# Mutating a helical minibinder against rubrerythrin

The target is bacterial rubrerythrin: MANTKENLEVAFSGESGAYQKYSAFAKQAEKDGFKNIAKLFRTTAEAERIHAEGHLKAMDKIGSTLENLEAAIGGETYEFEDMYPPMYEQAVADGHKAKKMFGWAIEAEKVHAELYKKALKAVKEGKDIDEVGIYLCPLCGYIEIGFPENNCPICGVKPAGFVQI

The starting minibinder: QTVEEKQREANRELNAALAVPRRAVEQQLSDNAGRMSEAEKVRLRQQLGRTEEPLVRPVIDYNRDLLLAEMDAEEENQ

Predicted starting complex, target first:
């Protein structure tokens, strides 16, 4: 039998996945012409997000910014070093279309970890990062601080395709 | 209209939309300097983030959908 701590991990993961699934189902319902069903999917997606947020708070895993940066670096590093590479290799062996996003995720998460390391250094010095804009490649998840002058190094998206956050 | 032109237009519209609540918060902080606790300033900035998030998400999705459609068209022509 799983304890409450283990149950929170499972529930958080499941609710977070449901949020993404129902958001996608809402988009399909809109395309199919079912506007009220689309609204229902969007509404239940928000409910799952609310549940996931509550579970995360109960897990007591939101600490100081310094602690959260260390956790994020560890998580990104685990994902690109340990989790994704065997998944990517299996998808290549299978000839499966999933290999593209697995490969992009590996490279994007390396970038995320490096950005978080720079942020961690700043926080340890009592500083925030510079206010120069954070730009997202919406195709692969590559992130650059400051306006990108070149195409996304992972997927080739041109600077006009980035979204400033 | 090219994909790039659509993306630039969407990004300009997003930037213009974000500028409104950002200026409003900056004005509130300026107008009330010395009368706001640090906790009140934090809450105001948190409210700004909550206002911005639903404006940004659709633009990310729109730009991504344009790029995916372009990729699908290129794959069909091969």
């Amino acid at each position: 039998m799983a304890n409450t701590k283990e149950n929170l991990e499972v529930a958080f993961s499941g609710e977070s996945g449901a949020y993404q699934k129902y958001s996608a189902f809402a988009k399909q319902a809109e395309k199919d012409g079912f506007k009220n069903i689309a609204k229902l999917f969007r509404t239940t997606a928000e409910a799952e997000r609310i549940h996931a947020e509550g579970h995360l708070k109960a897990m007591d895993k939101i600490g100081s910014t310094l602690e959260n940066l260390e956790a994020a670096i560890g998580g990104e590093t685990y994902e690109f070093e340990d989790m994704y590479p065997p998944m990517y290799e299996q998808a290549v062996a299978d000839g499966h279309k999933a290999k593209k996003m697995f490969g992009w995720a590996i490279e994007a998460e390396k970038v995320h970890a490096e950005l978080y390391k720079k942020a961690l250094k700043a926080v340890k010095e009592g500083k925030d990062i510079d206010e120069v804009g954070i730009y997202l490649c919406p195709l692969c998840g590559y992130i650059e601080i400051g306006f990108p002058e070149n195409n996304c190094p992972i997927c080739g998206v041109k600077p006009a395709g980035f979204v400033q956050i | 209209q090219t994909v790039e032109e659509k993306q630039r237009e969407a990004n300009r519209e997003l930037n213009a939309a974000l500028a409104v609540p950002r200026r409003a918060v900056e004005q509130q902080l300026s107008d009330n300097a010395g009368r706001m606790s640090e906790a009140e300033k934090v809450r105001l900035r948190q409210q700004l983030g909550r206002t911005e998030e639903p404006l940004v998400r659709p633009v990310i999705d729109y730009n991504r959908d344009l790029l995916l459609a372009e990729m699908d068209a290129e794959e069909e022509n091969q």

Every structure and binding outcome here is computed, not measured.

## Step 1: R22K and L67T

With R22K and L67T, predicted binding is far weaker. In the starting binder, R22 on helix 1 hydrogen-bonds to the backbone of target I165, and L67 on helix 2 rests against target V157. Both replacements shorten reach, but the variant cannot be placed reliably, and neither mutation can be singled out.

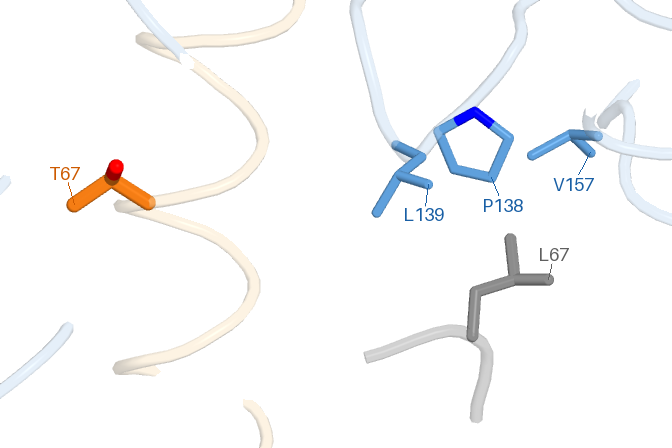
L67T is overlaid on the earlier pose, with the old side chain gray, the new one orange, and target P138, L139 and V157 blue. Here and below, any dashes link polar atoms that lie close in one sampled model; the text goes by what most predictions agree on, which may be fewer bonds.

## Step 2: N11L and D61E

The N11L and D61E pair ranks far worse than the start. Binder N11 hydrogen-bonds to the backbone of target A160 and F162, while binder D61 forms a salt bridge with target K27. Glutamate keeps the charge, whereas leucine cannot replace the amide's bonds. That makes N11L a plausible cause, though no dependable structure confirms it.

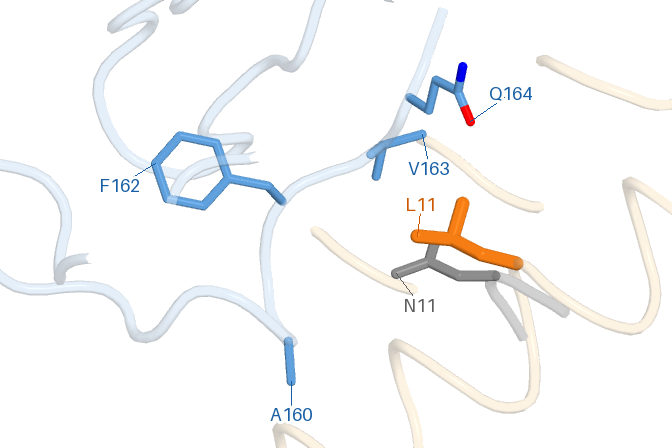
N11L is overlaid on the earlier pose near target A160, F162, V163 and Q164.

## Step 3: L14M and L67N

Together, L14M and L67N are predicted to be strongly deleterious. Binder L14 only grazes target V163 and Q164, while binder L67 makes a hydrophobic contact with target V157. Polar asparagine may suit that valine poorly, but the variant's placement is too uncertain to tell.

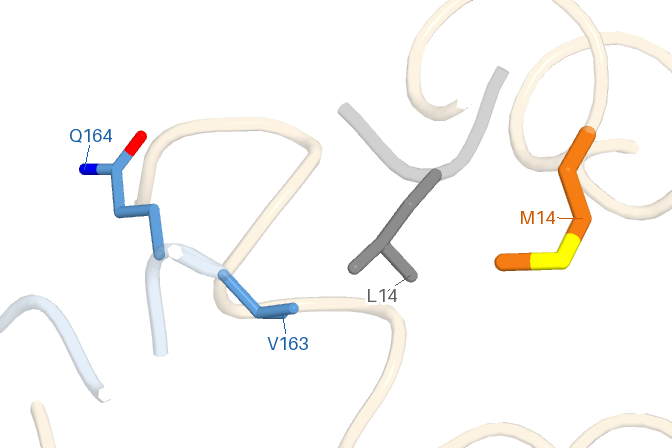
L14M appears on the earlier pose beside target V163 and Q164.

## Step 4: L14Y and N63S

L14Y with N63S makes predicted binding much weaker. Binder N63 hydrogen-bonds to the backbone of target G161 and lies against target V163. Serine may fall short of that backbone, or tyrosine may crowd the interface edge; no reliable complex emerges to distinguish these possibilities.

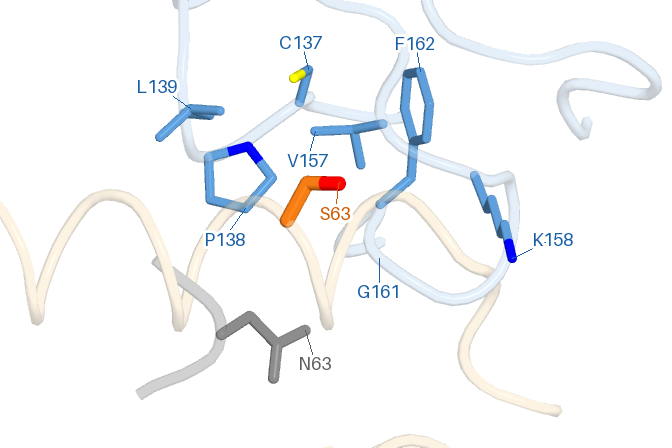
N63S is set on the earlier pose among target residues including P138, G161 and F162.

## Step 5: E4D and E75Q

Combining E4D and E75Q ranks far worse, leaving the start as the best design so far. Binder E4 lies along target K158 and A160 and forms a salt bridge with the lysine; binder E75 merely brushes target K100. Shortening one acid and neutralizing the other could reduce attraction to these lysines, although the new contacts are unresolved.

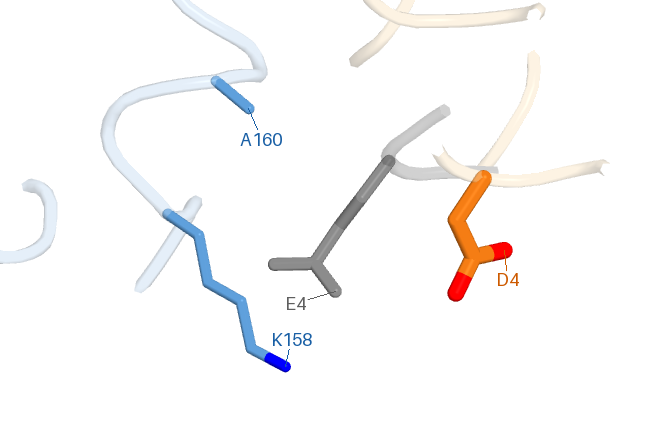
E4D is overlaid on the earlier pose next to target K158 and A160.

## Step 6: E26D and M71Q

With E26D and M71Q, predicted binding is stronger. Binder position 26 has no consistent target contact before or after. On helix 2, M71 rests against target L139, whereas Q71 lightly contacts target K100, W104 and L139. A polar amide may suit this margin, but the contacts do not clearly explain the gain or assign it to either mutation. Both are carried forward.

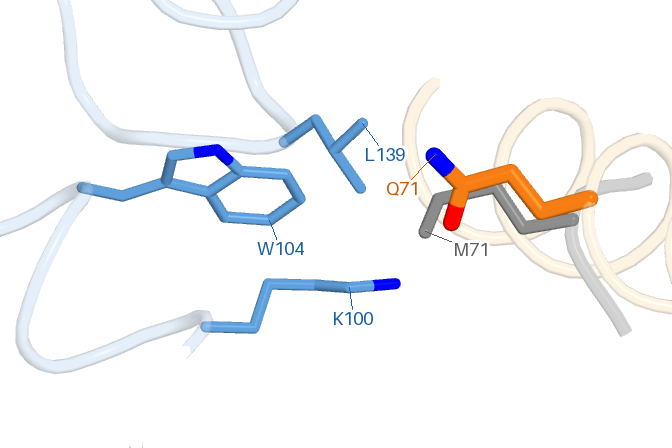
M71Q is shown with target K100, W104 and L139.

## Step 7: Q7K and D61T

Q7K plus D61T ranks far worse than the step 6 design. Binder Q7 sits against target A160 and G161, hydrogen-bonding to the G161 backbone, and binder D61 pairs with target K27. The mutations put a positive charge at the first site and remove the acid from the second. Either could matter, and the model finds no convincing arrangement.

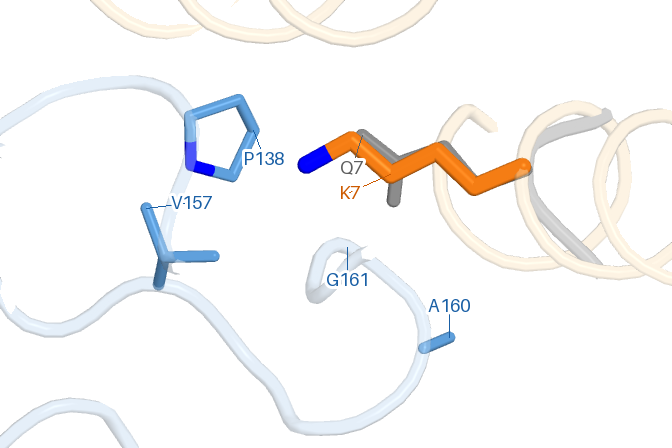
Q7K appears on the earlier pose with target P138, V157, A160 and G161.

## Step 8: E4Y

On its own, E4Y is predicted to be strongly deleterious. Tyrosine cannot reproduce the salt bridge from binder E4 to target K158, and it brings a bulky ring to a position beside target A160. Lost charge or poor fit may be responsible; the variant has no trustworthy bound structure.

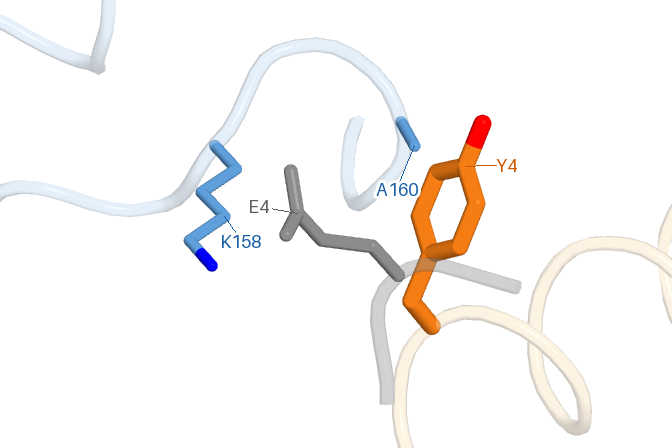
E4Y is shown beside target K158 and A160.

## Step 9: N15Q

N15Q ranks better and joins the best design so far. On binder helix 1, N15 only skims target Q164. Q15 lies against that residue and hydrogen-bonds to its backbone. The extra methylene probably brings the same amide chemistry within reach of a partner that asparagine just misses.

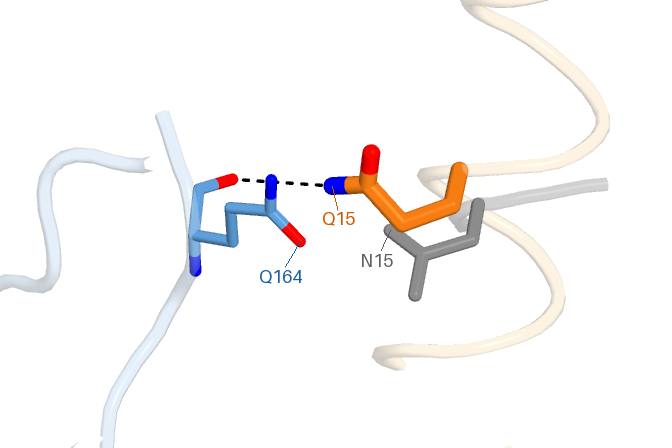
N15Q is shown with target Q164.

## Step 10: N11Q and L67E

Predicted binding with N11Q and L67E is far weaker than for the step 9 design. Lengthening binder N11 could misalign its hydrogen bonds to the backbone of target A160 and F162, while L67E introduces a charge where leucine meets hydrophobic target V157. Both explanations are tentative, since the variant does not dock convincingly.

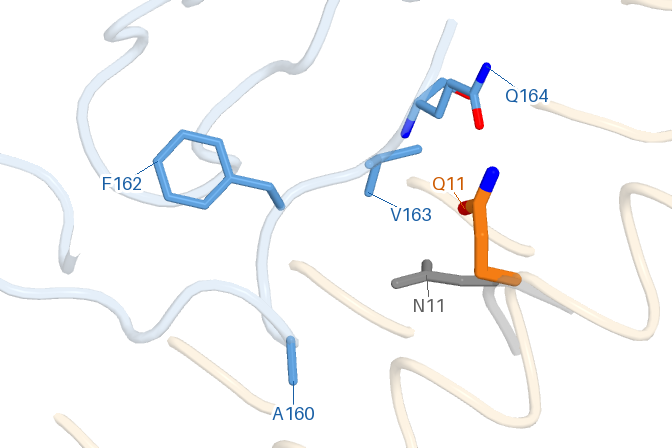
N11Q is set on the earlier pose near target A160, F162, V163 and Q164.

## Step 11: E4D

E4D alone ranks worse and is not kept. Binder D4 retains the salt bridge with target K158 and the contact with target A160, but no longer nestles against the lysine. Charge alone therefore seems insufficient: glutamate's longer chain appears to supply useful packing too.

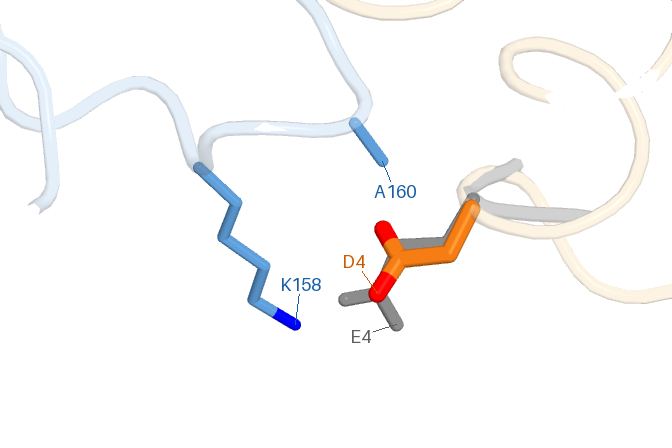
E4D is shown with target K158 and A160.

## Step 12: E4D and I60Y

Pairing E4D with I60Y makes predicted binding far weaker. Binder I60 fits against target L136, P138 and V163, whereas Y60 keeps only L136. Binder V59 also loses target V163, and binder D4 touches target A160 without the K158 salt bridge. The drop exceeds that of E4D alone, suggesting that the large ring fits this hydrophobic patch poorly.

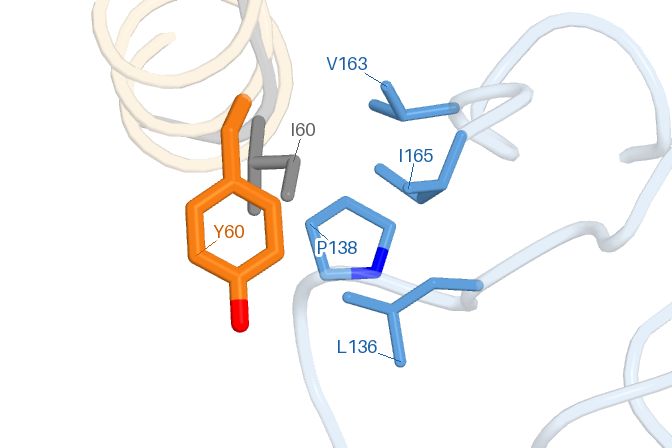
I60Y is shown among target L136, P138, V163 and I165.

## Step 13: Q7L

Q7L is predicted to be about neutral, so Q7 stays. Binder L7 still covers target A160 and G161 but lacks the hydrogen bond to G161. Elsewhere, binder E4 loses its packing and salt bridge with target K158, while binder L67 gains contact with target P138 and L139, and binder E75 forms a salt bridge with target K100. These shifts may offset one another.

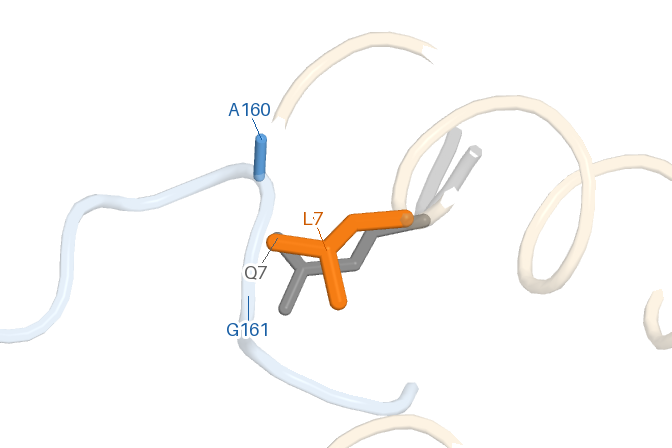
Q7L is shown beside target A160 and G161.

## Step 14: N63I

N63I ranks far worse than the best design so far. Binder N63 contacts target P138 and V163 and hydrogen-bonds to the G161 backbone. I63 touches the same residues, but its side chain cannot make that bond. Binder E4 also loses target K158, and binder I60 loses target P138, so the amide may help align the wider interface.

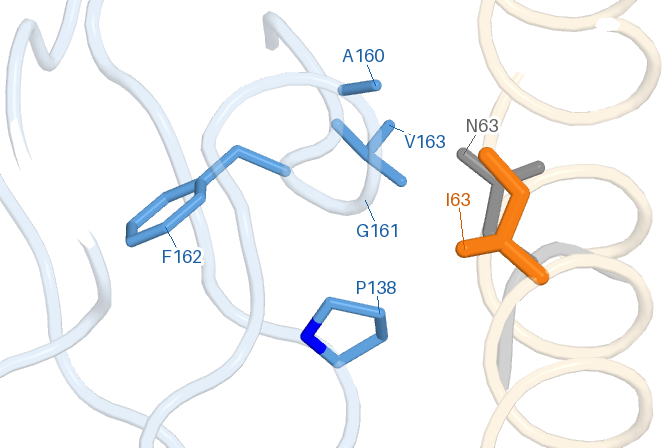
N63I is shown among target residues including P138, G161 and V163.

## Step 15: R8L and R22F

R8L and R22F together are predicted to be highly deleterious. Binder R8 leans on target A160, and binder R22 at this stage only brushes target I165. Exchanging both arginines for hydrophobic residues removes charge and hydrogen-bond donors from helix 1. The variant has no credible placement, and these modest contacts do not readily explain so large a loss.

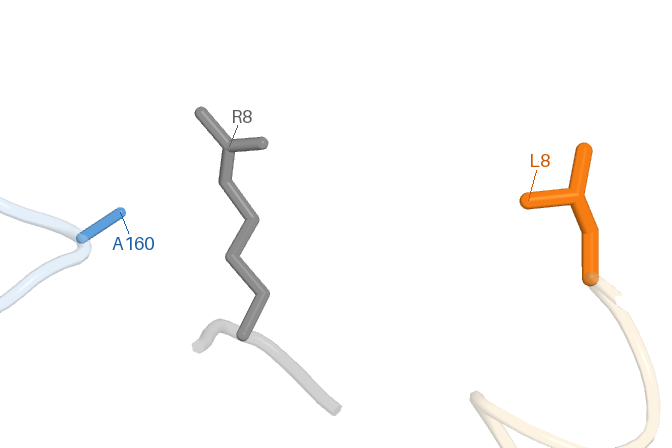
R8L is overlaid on the earlier pose beside target A160.

## Step 16: Q7H and V56I

With Q7H and V56I, predicted binding is stronger, and both are kept. Binder H7 stays against target A160 and G161 without the glutamine's hydrogen bond. On helix 2, I56 settles against target I165, which V56 hardly reaches. Binder E4 loses its packing against target K158 but keeps the salt bridge. The added hydrophobic contact is a plausible source of the gain, although neither mutation is tested alone.

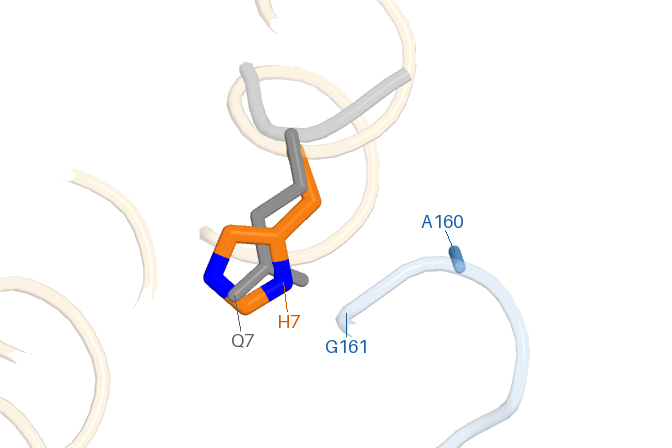
Q7H is shown with target A160 and G161.

## The final design

The best design overall comes from step 16, carries Q7H, N15Q, E26D, V56I and M71Q, and ranks far better than the start, with a confidently predicted interface.

Its sequence: QTVEEKHREANRELQAALAVPRRAVDQQLSDNAGRMSEAEKVRLRQQLGRTEEPLIRPVIDYNRDLLLAEQDAEEENQ

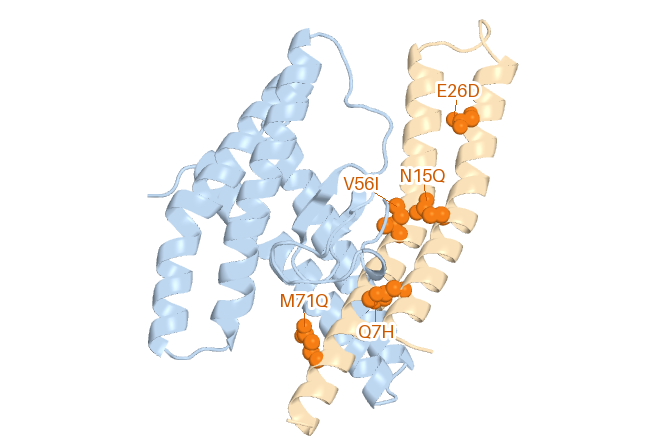
The final complex shows the target in pale blue and the binder in pale orange, with side chains that differ from the start as orange spheres.

## What rubrerythrin wants from a binder

The predictions favor amides that reach the target's backbone from A160 to Q164: binder N11 for A160 and F162, N63 for G161, and Q15 for Q164. Single mutations support positions 15 and 63, while N11 is changed only in pairs. Binder R22 extends this backbone bonding to target I165, though not in every model.

On helix 2, they favor aliphatic side chains: I56, V59, I60, L67 and L68, helped by R64, cover target L136, P138, L139, V157, V163 and I165. Acids face the target's lysines, with binder E4 at K158 and, on weaker evidence, D61 at K27. Binder position 7, which joins R8 against target A160, accommodates glutamine, leucine or, alongside I56, histidine.

The predictions disfavor aspartate or tyrosine at binder position 4, isoleucine in place of the amide at 63, and probably tyrosine at 60. Polar replacements for L67 also look risky, though each comes with another mutation.